# Reading a minibinder interface through its mutations

A tryptophan on a helix, near a strand bearing a tyrosine and a turn rich in acidic residues, marked the site studied here. The target was a DUF2750 domain-containing protein from Micromonosporaceae, and its partner was a 74-residue minibinder.

Target sequence: MTTSAAHAAAFRRELPDAGEVWTVLEDGAYIAPHKRTGQRAMPFWSRQSRAQKVVAQVPAYQGLDVISIPLEEWLGDLLPWLIQEDILVGVNWSGNRATGYDVDPRQVIDWFVPSRVLG

Starting binder: FLSSLTPEHKERYRKRLKEKFRADPELFQRFKESFKEAVEGGLKPDDPFMFPDNDGFYYQLTKEEVEQIIKELQ

Computed backbone of the complex, before any changes:
Amino acid sequence: MTTSAAHAAAFRRELPDAGEVWTVLEDGAYIAPHKRTGQRAMPFWSRQSRAQKVVAQVPAYQGLDVISIPLEEWLGDLLPWLIQEDILVGVNWSGNRATGYDVDPRQVIDWFVPSRVLG
Amino acid sequence: FLSSLTPEHKERYRKRLKEKFRADPELFQRFKESFKEAVEGGLKPDDPFMFPDNDGFYYQLTKEEVEQIIKELQ
């Protein structure tokens, strides 16, 4: 299992109990850097300490503000907008280059608001 | 989502946006057109209006904030 897979599993496990998700702002704006595929991904963390570590360790993230978003608003408002804009969800990016899995926001909603009964 | 931004965050992004719009009238026109489309699509006062600039920054604004920016720059 890769380190990215472990961080994605932790994201899925931790978020329901935390009730909020963490991200970063540059001068009050959300950021979504480009990936090598050409798609953008917006970073999210399951704990404040995970986001703070990236801001502390990754030069491109130094000086950014760490904020939280209530889980219900994230799922109900922000993720639908990411779907509309074709922006991926970066899950618990970590390490010196802030790398990890990027997941389709539709899949992320399915992780936390399952609709298996409807098919 | 709207509740996640502090007054300090809002002050900074409003300043950044107004500076960008003064320097780039076409970007300001796109901002106004995007807002018009959102209102026609049923944007409510407490719904977030999200505006992507061309540089990978995403601004969360209320309907009132957008209206005020437009008024200030007219």

All structures and outcomes below came from computation, and none was measured in an experiment.

In the starting complex, binder Tyr58 paired its backbone with target Tyr30 and, like binder Met50, rested against target Trp81. The binder's first helix faced target Glu26, Asp27 and Asp65, while its N-terminal loop reached target Ser68 and Glu73. Each candidate was made from, and compared with, the best design so far, called the parent sequence.

## 1. M50D

M50D was predicted to weaken binding greatly. Met50, on the binder's first strand, had packed against target Tyr30 and Trp81, and with aspartate there the binder could not be placed reliably. Burying a charge beside aromatic rings was probably too costly.

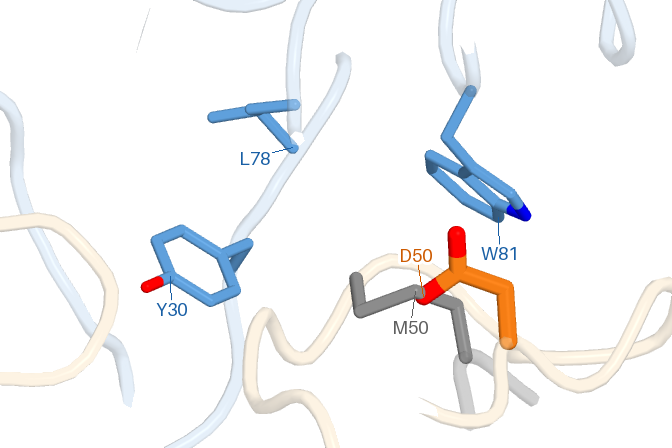
M50D overlaid on the parent's pose, with the old side chain in gray, the new in orange, and target Tyr30, Leu78 and Trp81 in blue. Throughout, dashed lines are the polar contacts of just the one model drawn; the text follows the consensus of the predictions, so the two can differ.

## 2. H9N and Q60Y

Together, H9N and Q60Y reduced predicted binding. His9, in the binder's first helix, had touched target Leu25 and Gly28, and Gln60, on its second strand, had hydrogen-bonded to target Tyr30. The candidate's pose was uncertain, and neither mutation could be blamed alone.

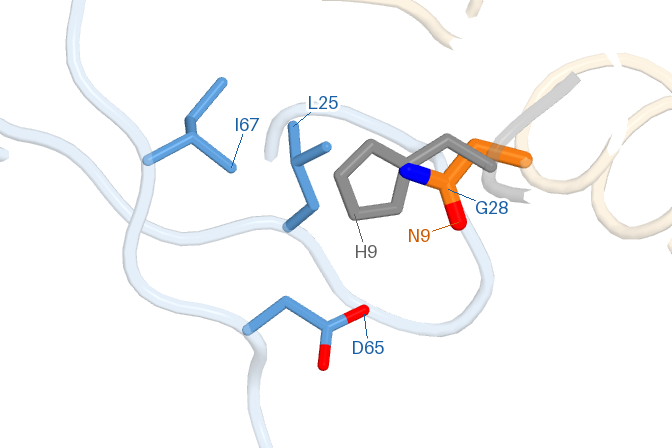
H9N beside target Leu25, Gly28 and Asp65.

## 3. L5V

L5V was expected to hurt binding. Leu5, in the binder's N-terminal loop, had only grazed target Leu25, Gly28 and Tyr30. Valine gave no dependable pose, and such faint contacts did not explain the loss.

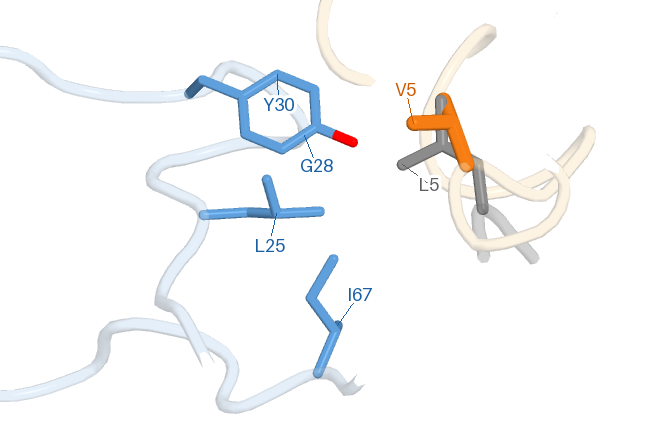
L5V near target Leu25, Gly28 and Tyr30.

## 4. R12N and F57W

The pair R12N and F57W was predicted to destabilize the complex. Binder Arg12 had lain against target Asp27 and formed a salt bridge with Asp65, while binder Phe57 had covered target Glu26, Ala29 and Ile31. No reliable arrangement emerged. Lost charge on the helix or added bulk on the strand could have been responsible.

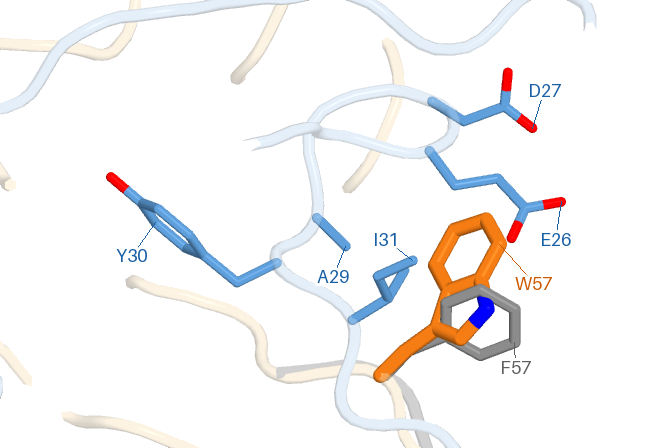
F57W with target Glu26, Ala29 and Ile31.

## 5. Q60A

Q60A greatly improved predicted binding and was carried forward in the parent sequence. Alanine gave up glutamine's hydrogen bond to target Tyr30 and scarcely met that residue. However, binder Phe1 gained a backbone hydrogen bond to target Tyr30 and packing against Ile69, and the backbone of binder Leu2 bonded to target Glu73. A smaller side chain may have let the N-terminus settle closer.

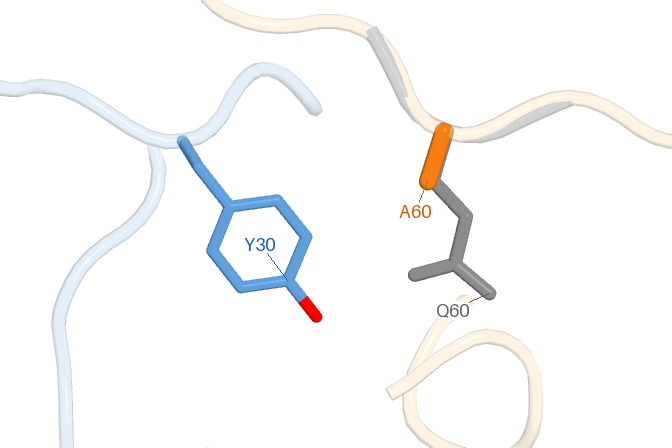
Q60A next to target Tyr30.

## 6. R16K and F57K

Combining R16K with F57K was predicted to be deleterious. Binder Lys16 touched target Asp27 without arginine's salt bridge. Binder Lys57 formed salt bridges with target Glu26 and Asp27 but lost phenylalanine's contact with Ile31. The new charge pairs apparently did not cover the combined losses.

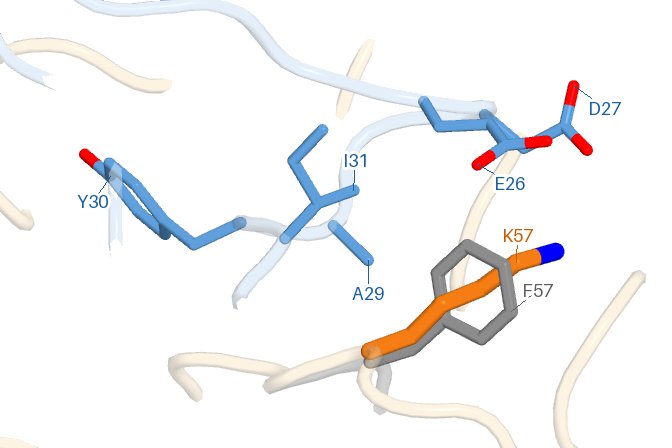
F57K among target Glu26, Asp27, Ala29 and Ile31.

## 7. H9E

Predicted binding was reduced by H9E. Histidine had packed against target Leu25 and Gly28 and hydrogen-bonded to Asp65, whereas glutamate held no lasting contact, plausibly because the acidic patch repelled it. Binder Tyr13 gained contacts with that patch, but the N-terminal loop lost backbone hydrogen bonds.

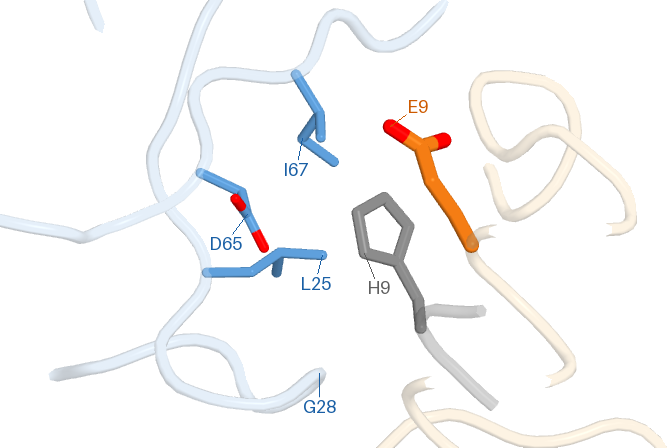
H9E with target Leu25, Gly28 and Asp65.

## 8. Y58F

Y58F was predicted to weaken binding. Without the hydroxyl, the residue kept its backbone pairing with target Tyr30 and its packing against Tyr30, Ala32 and Trp81. It gained target Ile31 but lost Met42 and Ile87, suggesting that the ring had shifted away from useful nonpolar surface.

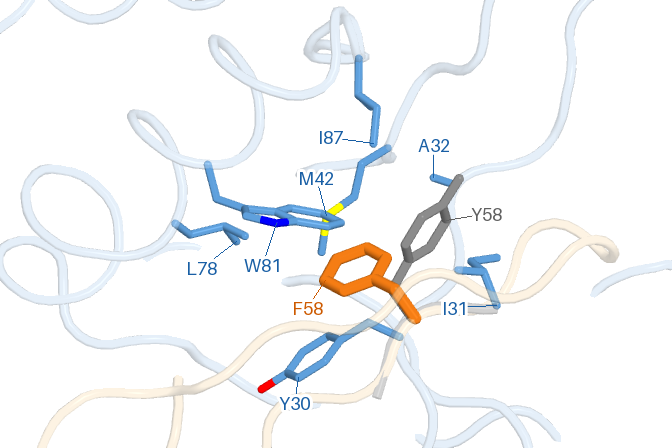
Y58F amid target Tyr30, Met42, Trp81 and Ile87.

## 9. R16L

R16L was expected to hurt binding severely. Leucine still touched target Asp27 but could not form arginine's salt bridge, and binder Ser3, His9 and Arg12 each lost a contact. That charge pair probably helped anchor the first helix.

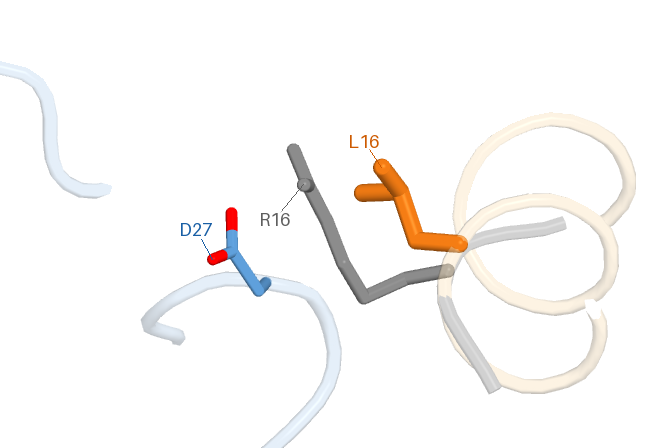
R16L beside target Asp27, with the parent binder overlaid on the new pose.

## 10. S4Y

S4Y was predicted to destabilize the complex markedly. Serine had hydrogen-bonded to the backbone of target Ser68. Tyrosine instead lay against target Ile69, Pro70 and Glu73 and bonded to Glu73, while binder residues 1 to 3 lost backbone hydrogen bonds. The ring seemed to gain its contacts by dislodging its neighbours.

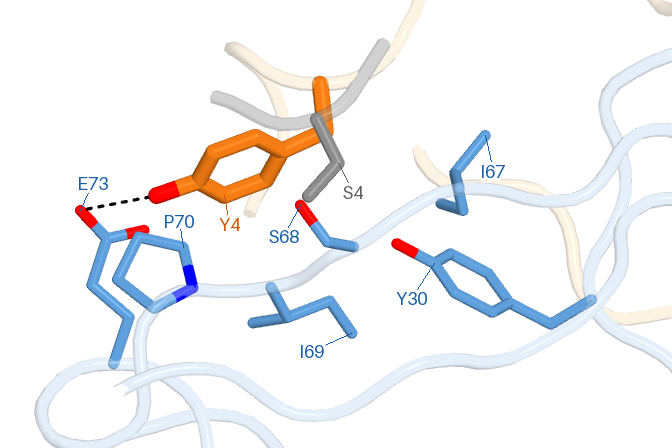
S4Y near target Ser68, Ile69, Pro70 and Glu73.

## 11. R12K

R12K left predicted binding essentially unchanged, and the parent sequence kept arginine. Lysine preserved the packing against target Asp27 without the salt bridge to Asp65, so a positive charge near this patch may have been enough.

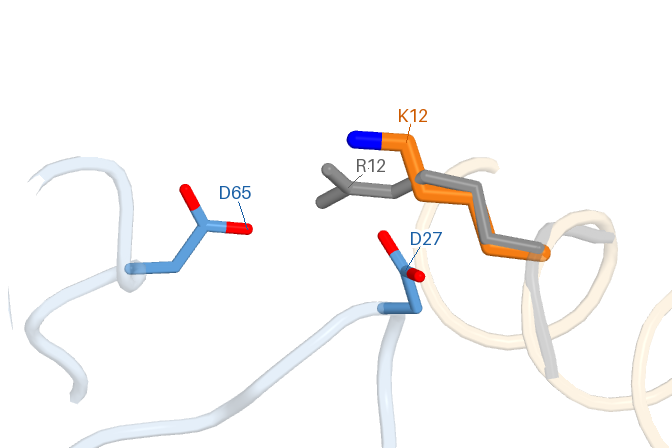
R12K with target Asp27 and Asp65.

## 12. S3A and H9E

S3A together with H9E was predicted to be deleterious. Binder Ala3 exchanged hydrogen bonds to target Glu73 for contact with Ile67, and binder Glu9 again found no steady partner. Because H9E had been unfavorable alone, the effect of S3A remained unclear.

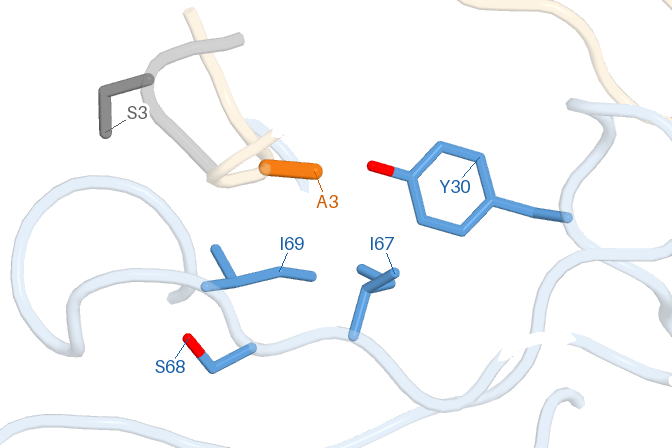
S3A near target Ile67, Ser68 and Ile69, with the parent binder overlaid on the new pose.

## 13. G56Y

G56Y sharply reduced predicted binding. In the loop before the binder's second strand, tyrosine kept glycine's backbone bond to target Ala32 and added packing against Ile31, Ala32 and Pro33. Meanwhile, binder His9, Arg12 and Tyr13 lost contacts with target Asp27 or Gly28, so the extra bulk may have displaced the helix.

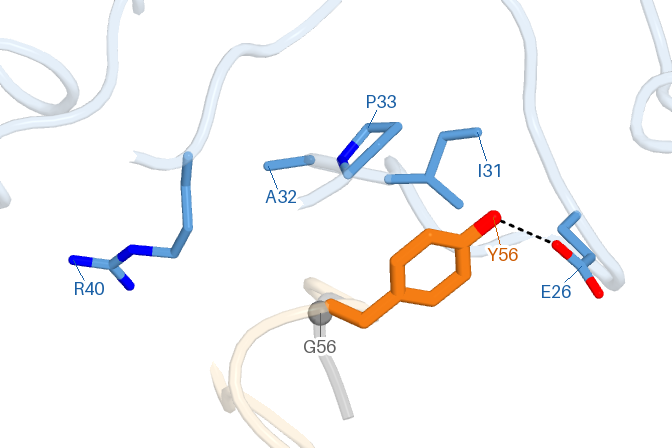
G56Y beside target Ile31, Ala32 and Pro33.

## 14. F1V and M50F

F1V with M50F was predicted to strengthen binding, and both entered the parent sequence. Binder Val1 stayed against target Tyr30 and Leu78 but gave up Ile69 and Asp77. Binder Phe50 spanned target Asp77, Leu78 and Trp81, where methionine had reached only Trp81. Binder Pro48 and Pro52 also joined the interface, although some backbone hydrogen bonds were lost. Broader coverage of the target helix was a plausible cause, but the mutations were not tested separately.

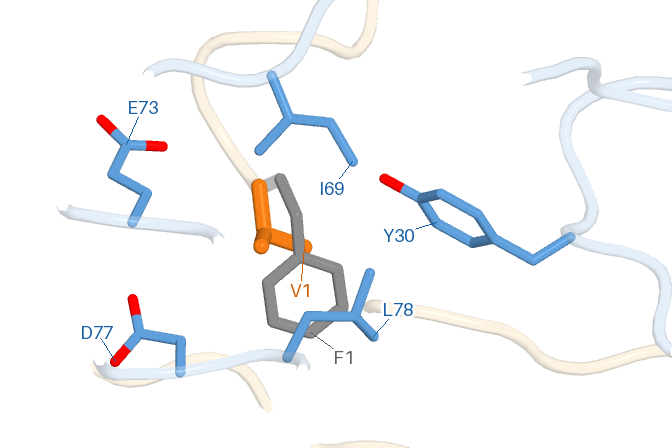
F1V with target Tyr30, Ile69, Glu73, Asp77 and Leu78.

## 15. F50Q

F50Q was predicted to be strongly deleterious. With the ring that had covered target Asp77, Leu78 and Trp81 gone, no trustworthy pose remained. Like aspartate earlier, polar glutamine seemed ill suited to this largely nonpolar surface.

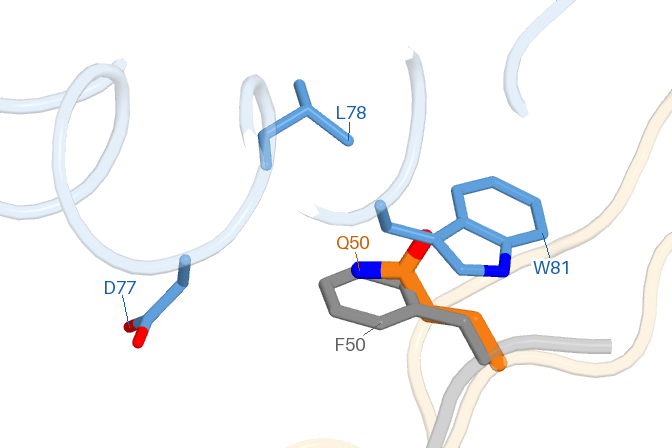
F50Q overlaid on the parent's pose, beside target Asp77, Leu78 and Trp81.

## 16. F50Y

F50Y was expected to hurt binding. Tyrosine held target Leu78 and Trp81 but lost Asp77, despite new contacts elsewhere from binder Gly56 and Tyr58. Even one added hydroxyl appeared unwelcome here.

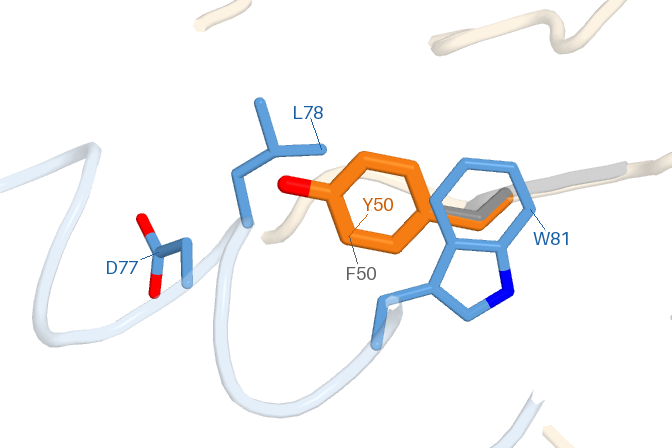
F50Y near target Asp77, Leu78 and Trp81.

## 17. Y58R

Predicted binding was greatly reduced by Y58R. Tyrosine had nestled among target Tyr30, Ile31, Ala32, Met42, Trp81 and Ile87 and hydrogen-bonded to Arg40. The candidate could not be positioned with confidence, perhaps because it brought a positive charge into a nonpolar pocket bordered by another.

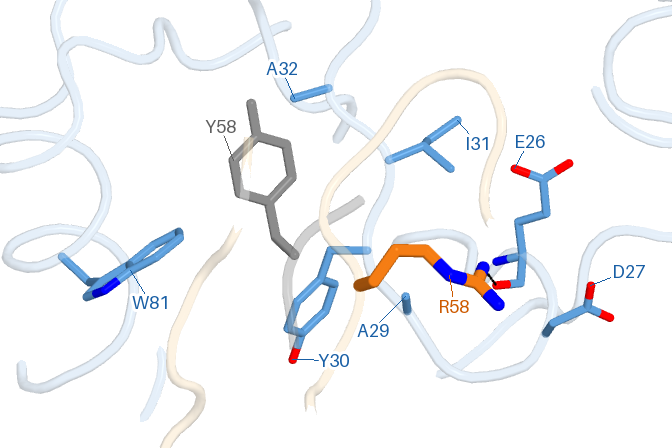
Y58R with target Tyr30, Ile31, Ala32 and Trp81.

## 18. Y58W

Y58W was predicted to weaken binding substantially. Tryptophan kept the backbone pairing with target Tyr30 but lost Ile31, Met42 and the bond to Arg40, and binder Pro52 came away from target Trp81. The larger ring probably fitted the pocket poorly.

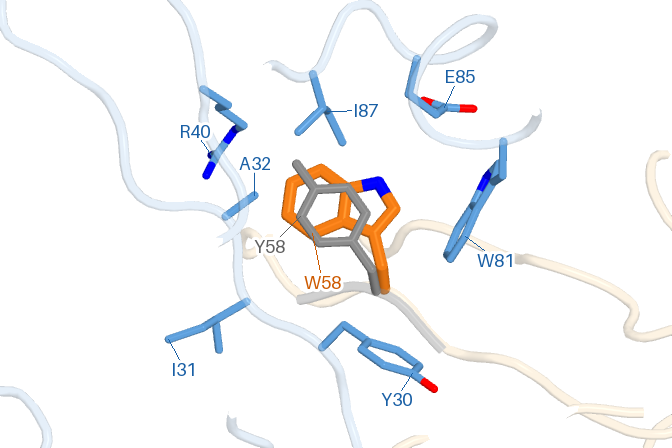
Y58W among target Tyr30, Arg40, Trp81 and Ile87.

## 19. Y58V

Y58V was predicted to stabilize the complex and joined the parent sequence. Valine lost target Ile31, Ala32, Ile87 and Arg40, yet kept the backbone pairing and packed against Tyr30, Met42 and Trp81. Binder Val1 gained target Ile69, and binder Leu5 settled onto target Leu25 and Tyr30. Valine's preference for strands may have helped, as may its contact with Met42, which phenylalanine and tryptophan had both lost.

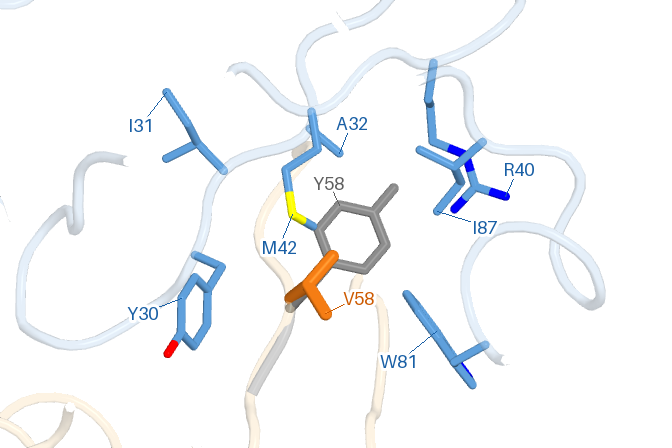
Y58V amid target Tyr30, Met42 and Trp81.

## The resulting design

Candidate 19 was the best overall, carrying F1V, M50F, Y58V and Q60A. Its interface was modelled with confidence, and its predicted binding was greatly improved over the start.

Final binder: VLSSLTPEHKERYRKRLKEKFRADPELFQRFKESFKEAVEGGLKPDDPFFFPDNDGFVYALTKEEVEQIIKELQ

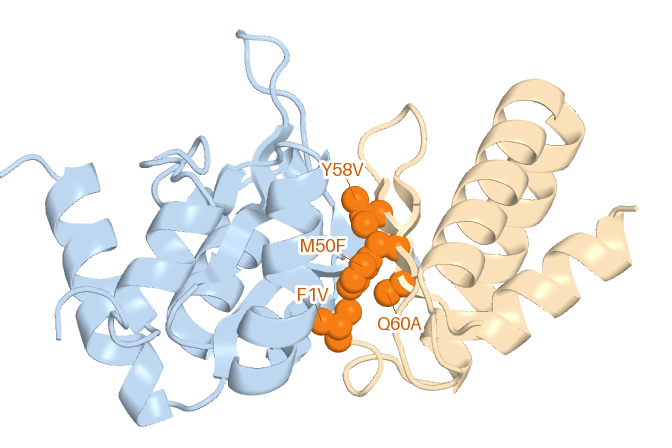
The whole final complex, with the target in pale blue, the binder in pale orange and the mutated side chains as orange spheres.

## What this target wanted from a binder

The predictions favored a binder strand paired with target Tyr30, supported by nonpolar packing around target Trp81. On the binder, that meant valine at 58, phenylalanine at 50 and a small alanine at 60, with Phe57 retained against target Ile31. Polar or charged residues at 50 were disfavored, as were arginine, tryptophan and phenylalanine at 58.

Facing the target's acidic patch, the predictions favored binder Arg16, His9 and either arginine or lysine at 12, and disfavored an acid at 9 or leucine at 16. The binder's loops fared best with Ser4 and Gly56 left small: tyrosine at either position added local contacts but cost others and greatly reduced predicted binding.